Substitutions in a minibinder against a putative Rhodobacterales acetyltransferase

A helical methionine, with aspartates to one side and a lysine and an arginine to the other, marked the site on the target, a putative acetyltransferase from Rhodobacterales. The binder was a helical protein of 75 residues. All structures and all verdicts on binding came from prediction, not measurement.

Target sequence: MIVRPATPDDAPACAGIVSAWIEATDWMPGGPSRDDLEAMMRKGFPIREAWVAETEDGEIAGYLSMRPHEDHIIGLYTSEPGSGAGKALLDHAKGKRDYLQLNSHLPNRAAHRFYEREGFVMVEQDLEGTDGVPEVRMEWRR

Starting binder: SKRVDRIIPKLLDLLVEKGIITESEKEDILEVVEASKRRSNPPPRQQMRNFFWILQNIGGVSNKQIKAGMRKVLQ

Folding the sequences together gives this model.
Amino acid sequence: MIVRPATPDDAPACAGIVSAWIEATDWMPGGPSRDDLEAMMRKGFPIREAWVAETEDGEIAGYLSMRPHEDHIIGLYTSEPGSGAGKALLDHAKGKRDYLQLNSHLPNRAAHRFYEREGFVMVEQDLEGTDGVPEVRMEWRR
Amino acid sequence: SKRVDRIIPKLLDLLVEKGIITESEKEDILEVVEASKRRSNPPPRQQMRNFFWILQNIGGVSNKQIKAGMRKVLQ
């Protein structure tokens, strides 16, 4: 698994990963269409800190994006649970800093388990999400 | 929909004024919002949900910043 900067050419694959996750996740309200996601990612990847996990075959297995301030992950998505893509992306982000935070949807128990294994702890609960789904905030410190 | 058409530009203008997003980022967001309306014309609540997703994932705008801006825009 190789981690490298995301480029606009990665947007179709990354939009596909997010769209598939939304479609498969029954507690998630609707989100932007795959075409909207792709258009947004093409514009956002050149101007934001964003990374892709690439397999040896050149397939995109996941991506991570950061808010420009506060060492805050705003998106971490992978195509296959347990593939090691999430850990690879997260290890890359940890290598650049001593602190990370993120918000995760309260019903997303798989993500909570993953982040806890990766050294994150829940620090705030019952946060109101803009999509109407409650959130938790988690932190990691070196 | 008329309310959404006023809210989205007002919030974007406020975010630019506060230095949270750039004018170029505002233009990109508006372009995607308009293309989405032409493509599928989603209901107003879905338009706002899509817009908030864009702000967070493209604009890097926090949930707290969106809520604060919305309170001001909706006065």
């Amino acid at each position: 698994m190789i981690v490298r900067p995301a480029t606009p050419d990665d947007a179709p694959a990354c939009a596909g990963i997010v769209s598939a996750w939304i479609e498969a996740t029954d507690w998630m309200p609707g989100g932007p269409s795959r075409d909207d996601l792709e258009a947004m990612m093409r514009k956002g990847f050149p101007i934001r800190e964003a990374w892709v996990a690439e397999t040896e075959d050149g397939e995109i297995a996941g991506y991570l994006s950061m808010r420009p301030h506060e060492d805050h992950i705003i998106g971490l998505y992978t195509s296959e649970p347990g593939s090691g893509a999430g850990k690879a992306l997260l290890d890359h982000a940890k290598g650049k800093r001593d602190y990370l935070q993120l918000n995760s949807h309260l019903p997303n128990r798989a993500a909570h388990r993953f982040y806890e294994r990766e050294g994150f702890v829940m620090v705030e609960q019952d946060l109101e999400g803009t999509d109407g789904v409650p959130e938790v905030r988690m932190e990691w410190r070196r | 929909s008329k309310r959404v058409d006023r809210i989205i530009p007002k919030l974007l203008d406020l975010l630019v004024e506060k230095g949270i997003i750039t004018e170029s980022e505002k233009e990109d967001i508006l372009e995607v919002v308009e293309a989405s309306k032409r493509r599928s014309n989603p209901p107003p609540r879905q338009q706002m949900r899509n817009f908030f997703w864009i702000l967070q994932n493209i604009g890097g705008v926090s949930n707290k910043q969106i809520k604060a801006g919305m309170r001001k825009v909706l006065q």

At the start, the binder's third helix laid Trp53, Ile54 and Ile58 against that methionine, target Met40. Its second helix paired charges with target Asp36, Lys43 and Arg48, and its fourth reached target Glu128 and Thr130. Each variant was made from the incumbent, the best binder design so far, and compared with it.

1. Val32Trp and Gln46Ser replaced a valine resting against target Ala39 and Lys43 and a glutamine hydrogen-bonded to the backbone of target Gly30. Predicted binding deteriorated sharply. The variant could not be placed reliably on the target. Tryptophan may have been too bulky between the helices, but the two effects could not be separated.

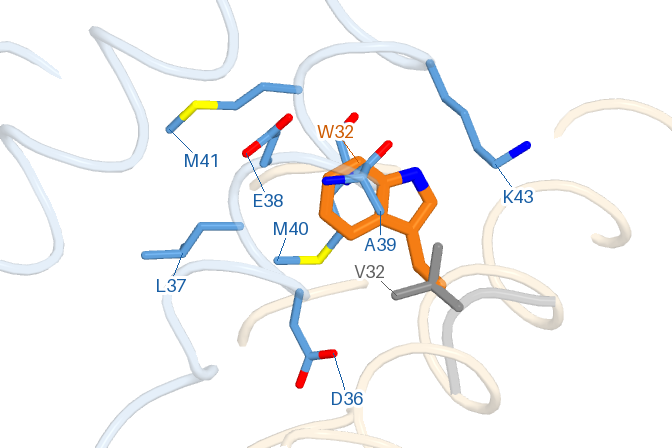
Val32Trp near target Ala39, Met40 and Lys43, with the variant laid onto the earlier pose, the old side chain gray, the new one orange and target residues blue. In every panel, a dashed line is a polar contact in that particular model; the text counts only contacts that most of the models share.

2. Glu25Lys and Gln56Asn altered a glutamate that touched target Ile47 and paired with Arg48, and a glutamine that grazed target Ile74 and Thr130. The binder ended up far weaker in the model. Lys25 still met Ile47 but lost the salt bridge. A positive charge near an arginine was a plausible cause, though it was not tested alone.

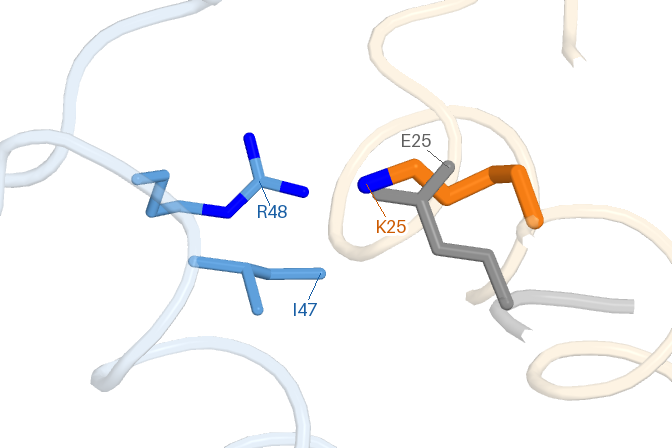
Glu25Lys beside target Ile47 and Arg48.

3. Arg39Met and Gly59Tyr changed an arginine that lay against target Asp35 and paired with Asp36, and a glycine whose backbone hydrogen-bonded to target Arg48. Adding them was expected to make binding weaker. Met39 found no lasting partner. Tyr59 kept the backbone bond and reached target Met40, but binder Trp53 lost that contact, so either substitution could have been responsible.

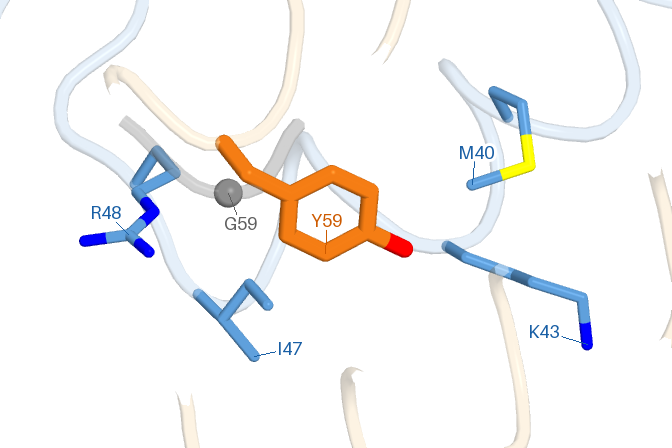
Gly59Tyr among target Met40, Lys43, Ile47 and Arg48.

4. Arg39Glu alone reversed the charge facing target Asp35 and Asp36. Carrying it, the binder was predicted to bind worse than the incumbent. Glu39 touched target Ala39 instead, and binder Asp28 lost its salt bridge to target Lys43. Both replacements of Arg39 suggested that this acidic patch preferred a positive partner.

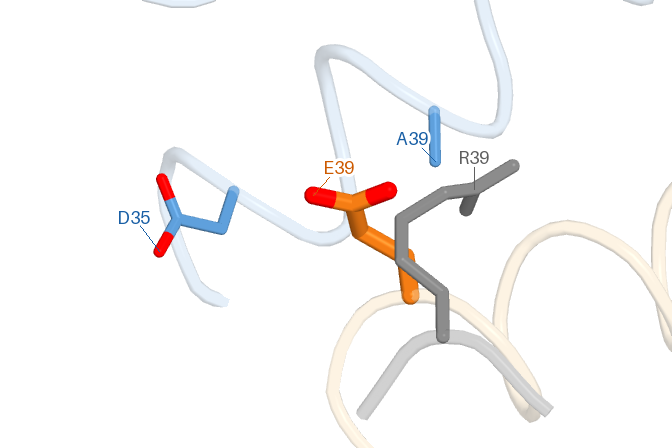
Arg39Glu near target Asp35 and Ala39, with the old binder laid onto the new pose.

5. Glu31Ile replaced a glutamate salt-bridged to target Lys43. It was predicted to weaken binding. Ile31 hardly reached the lysine, the pose shifted, and binder Glu25 and Asp28 lost their salt bridges too. This wider rearrangement may have mattered more than the one missing charge.

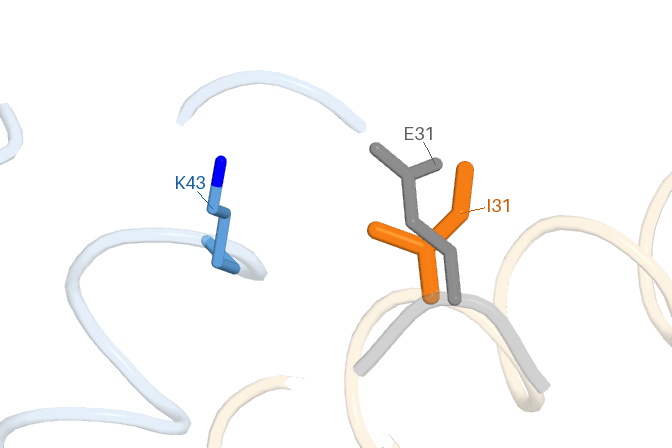
Glu31Ile near target Lys43, with the old binder laid onto the new pose.

6. Ile58Asn changed a residue that leaned on target Met40 and made a backbone hydrogen bond to target Arg48. Modelled binding deteriorated. Asn58 kept both contacts, so these did not explain the result, although a polar amide probably suited methionine less well than a hydrocarbon did.

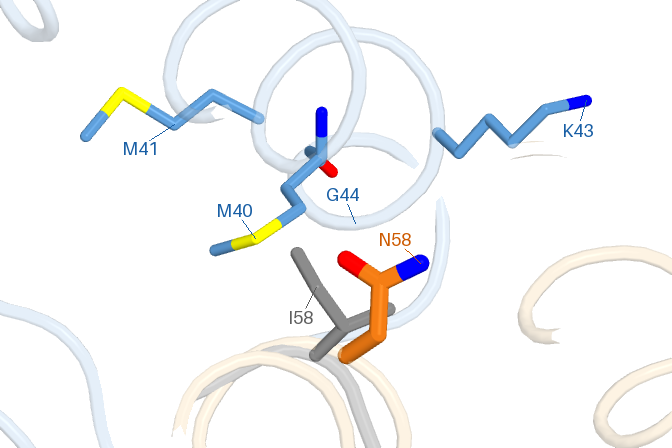
Ile58Asn beside target Met40, Met41, Lys43 and Gly44.

7. Asn57Leu replaced an asparagine that only brushed target Ile74. The swap gave a far stronger predicted binder, which became the incumbent. Leu57 settled against target Met40. Similar in size but nonpolar, leucine probably covered this greasy surface without the cost of stripping water from an amide.

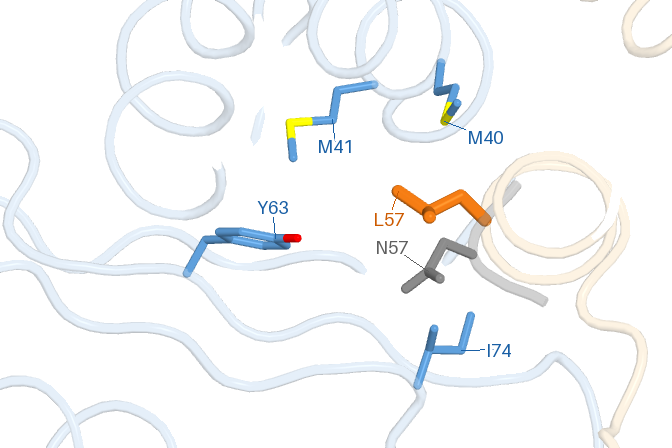
Asn57Leu among target Met40, Met41, Tyr63 and Ile74.

8. Asn63Glu altered a residue touching target Thr130 and hydrogen-bonded to target Glu135. Adding it was expected to make little difference to binding, and it was not kept. Glu63 gained a hydrogen bond to Thr130 but sat near the like charge of Glu135, effects that may have cancelled.

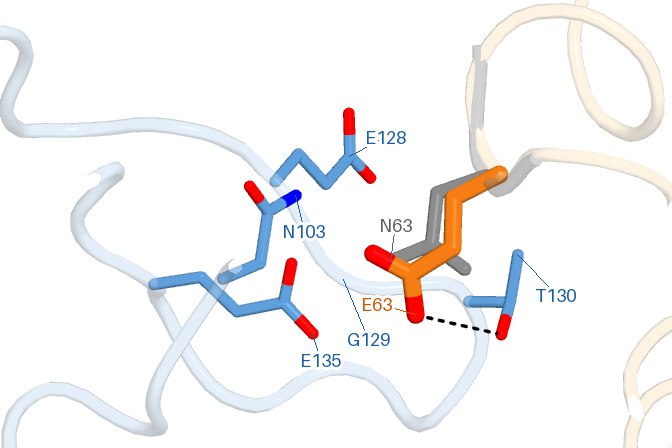
Asn63Glu near target Asn103, Thr130 and Glu135.

9. Ile54Phe and Lys67Phe replaced an isoleucine on target Met40 and a lysine held to target Glu128 by a salt bridge and a hydrogen bond. Carrying both, the binder was predicted to bind better and became the incumbent. Phe54 spanned target Asp36 and Met40, Phe67 lay along target Glu128, Gly129 and Thr130, and binder Leu57 now also reached target Met41, Gly44 and Arg48. Broader packing seemingly outweighed the lost polar bonds, though neither ring could be credited alone.

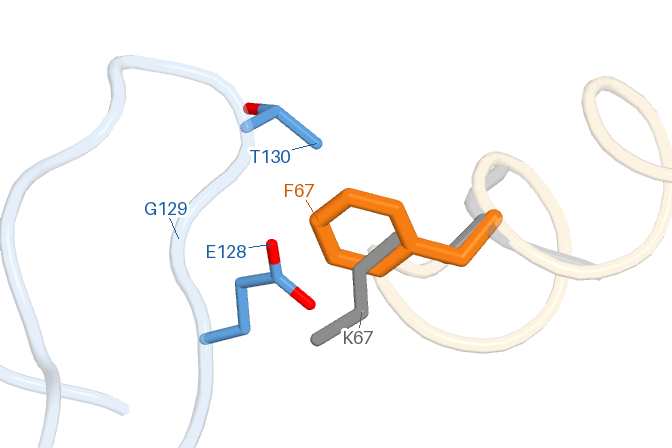
Lys67Phe beside target Glu128, Gly129 and Thr130.

10. Arg49Trp replaced an arginine hydrogen-bonded to the backbone of target Gly30. It was predicted to leave binding about unchanged, and the incumbent stayed. Trp49 rested on target Pro29 and Gly30, perhaps trading the bond for packing of similar worth.

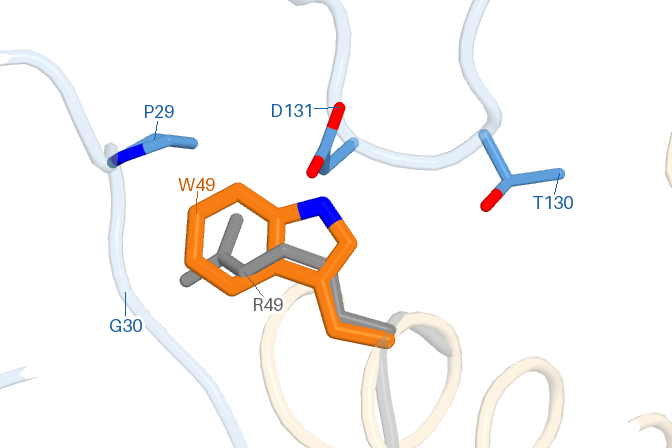
Arg49Trp near target Pro29, Gly30, Thr130 and Asp131.

11. Ile58Tyr and Phe67Ile changed the isoleucine on target Met40 and Lys43 and the ring covering target Glu128 through Thr130. Computed binding deteriorated. Tyr58 extended to target Gly44 and Ile47, but binder Trp53 lost Met40 and Ile67 kept only Glu128. Crowding at the center, thinner coverage at the edge, or both may have been the cause.

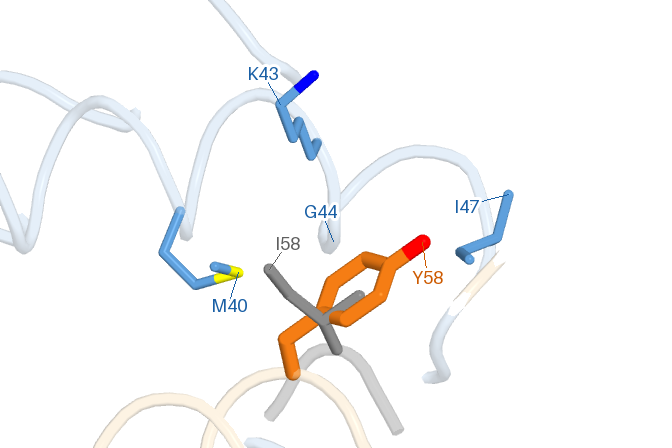
Ile58Tyr among target Met40, Lys43, Gly44 and Ile47.

12. Phe54Tyr added a hydroxyl to the ring on target Asp36 and Met40. In the model, the variant ended up binding much like the incumbent, which was retained. Tyr54 lost Asp36 but kept Met40, suggesting that the methionine contact mattered more.

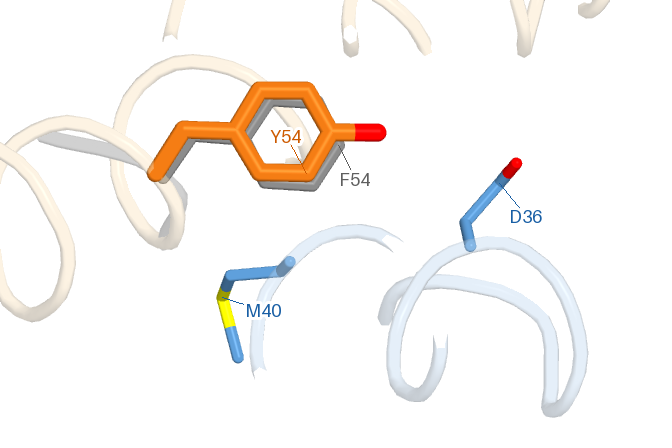
Phe54Tyr beside target Asp36 and Met40.

13. Ile58Arg put a charge at the position touching target Met40 and Lys43. Adding it was expected to loosen binding. Arg58 kept both contacts but approached target Arg48, which lost its salt bridge to binder Glu25, while binder Trp53 came off Met40. Repulsion and disturbed packing were the likely costs.

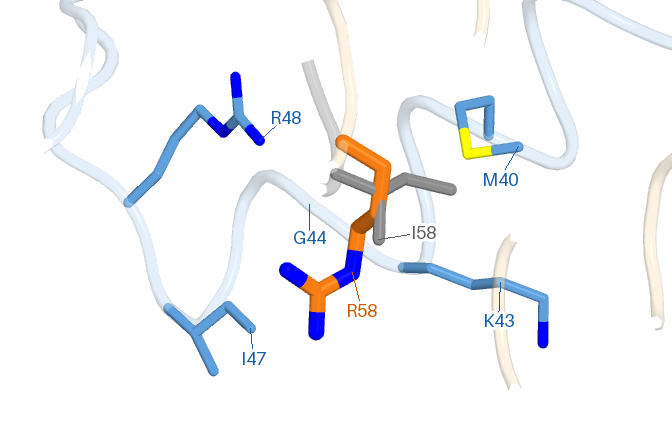
Ile58Arg near target Met40, Lys43 and Arg48.

14. Asp28Ser and Gly60Val replaced an aspartate paired with target Lys43 and a loop glycine skimming target Arg48, Arg67 and Pro68. Carrying them, the binder was predicted to bind far worse than the incumbent. Ser28 touched Lys43 without a salt bridge, Val60 had no consistent contact, and binder Trp53, Phe54 and Leu57 each lost some packing. Valine may have strained a turn that needed glycine's flexibility, but it was not tested separately.

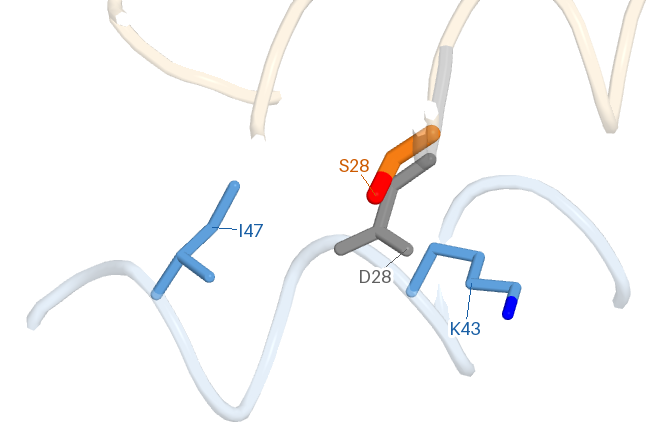
Asp28Ser beside target Lys43 and Ile47.

15. Glu31Trp put a large ring in place of the glutamate paired with target Lys43. It was predicted to leave binding essentially unchanged and was not carried forward. Trp31 lay against the lysine, so packing apparently could stand in for this salt bridge, whereas isoleucine had scarcely reached.

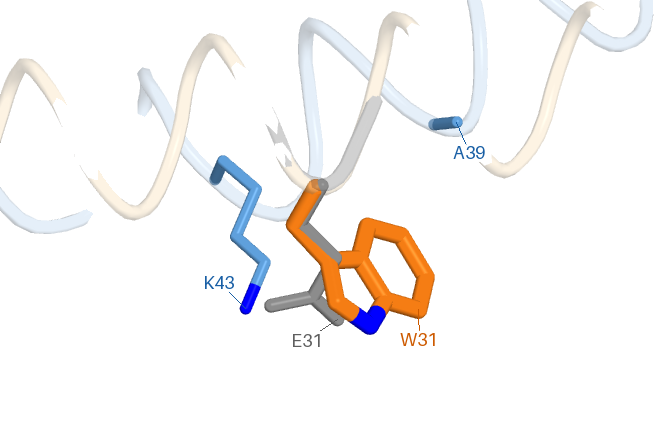
Glu31Trp beside target Ala39 and Lys43.

16. Val32Gln and Phe54His replaced the valine on target Ala39 and Met40 and the ring on target Asp36 and Met40. Predicted binding deteriorated greatly. Gln32 made only glancing contacts, His54 kept just Met40, and binder Leu57 and Ile58 lost part of their packing. Together, the more polar side chains probably disrupted the nonpolar cluster around the methionine.

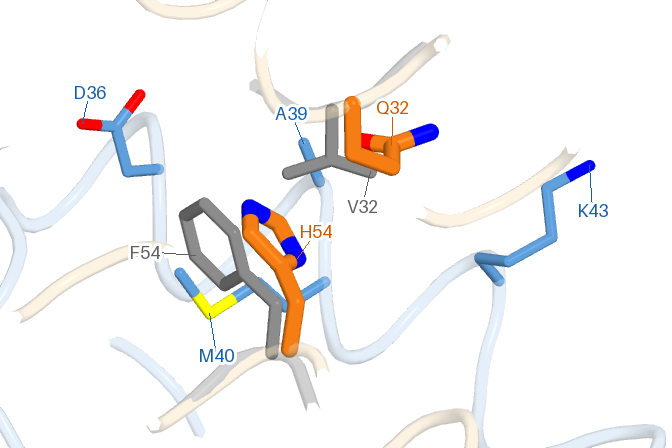
Val32Gln and Phe54His among target Asp36, Ala39, Met40 and Lys43.

17. Asp28Asn neutralized the aspartate salt-bridged to target Lys43. The variant ended up level with the incumbent in predicted binding and was not kept. Asn28 still leaned on the lysine. The bridge thus seemed dispensable, pointing to Gly60Val or serine's shorter reach in variant 14.

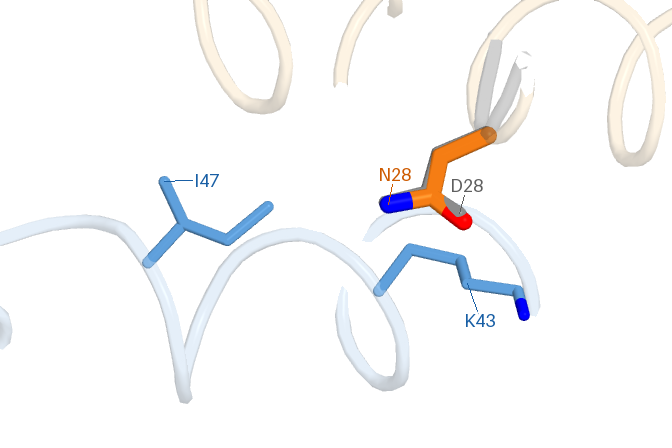
Asp28Asn beside target Lys43 and Ile47.

18. Phe67Leu and Arg71Lys changed the ring along target Glu128 through Thr130 and an arginine with no stable target contact. Adding them was expected to make binding no different, and the incumbent stood. Leu67 held Glu128 and Thr130, while Lys71 stayed unengaged, so an aromatic ring appeared unnecessary here.

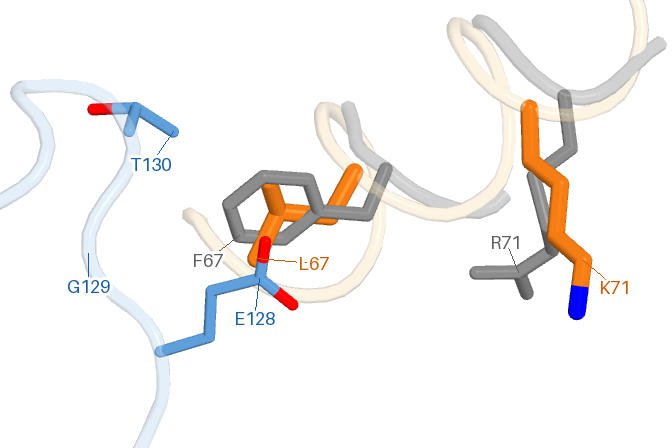
Phe67Leu and Arg71Lys with target Glu128, Gly129 and Thr130.

19. Ile66Ser shortened a side chain resting on target Thr130. It was predicted to leave binding about the same and was not adopted. Ser66 only grazed the threonine, which binder Phe52, Asn63 and Phe67 may have covered well enough.

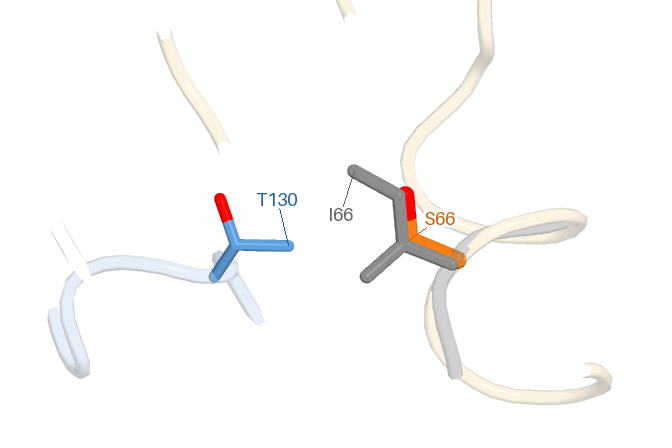
Ile66Ser beside target Thr130.

The best design was variant 9, carrying Ile54Phe, Asn57Leu and Lys67Phe. Its interface was modelled with confidence, and its predicted binding was far better than that of the start.

Final binder: SKRVDRIIPKLLDLLVEKGIITESEKEDILEVVEASKRRSNPPPRQQMRNFFWFLQLIGGVSNKQIFAGMRKVLQ

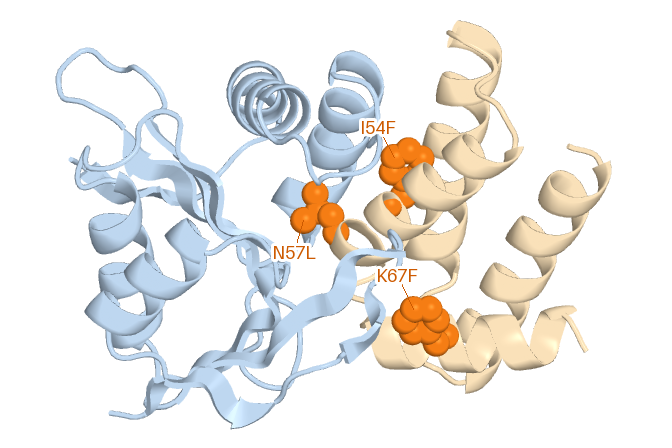
The whole final complex, with the target pale blue, the binder pale orange and the side chains changed by Ile54Phe, Asn57Leu and Lys67Phe as orange spheres.

The predictions favored a nonpolar cluster around target Met40. On the binder this meant leucine at 57, the clearest single gain, with isoleucine at 58, phenylalanine or tyrosine at 54, a compact Val32, and Trp53, which was never varied. At the rim, they favored binder Arg39 opposite target Asp36 and probably binder Glu25 opposite target Arg48. Phenylalanine or leucine at binder position 67 suited the stretch from target Glu128 to Thr130. Binder positions 28, 31, 49, 63 and 66 each tolerated a replacement, without gain. The changes to avoid were a polar or positive residue at 58, an acid at 39 and isoleucine at 31. On the less certain evidence of paired substitutions, the predictions also disfavored lysine at 25, bulky or polar residues at 32, and replacing the glycines at 59 and 60.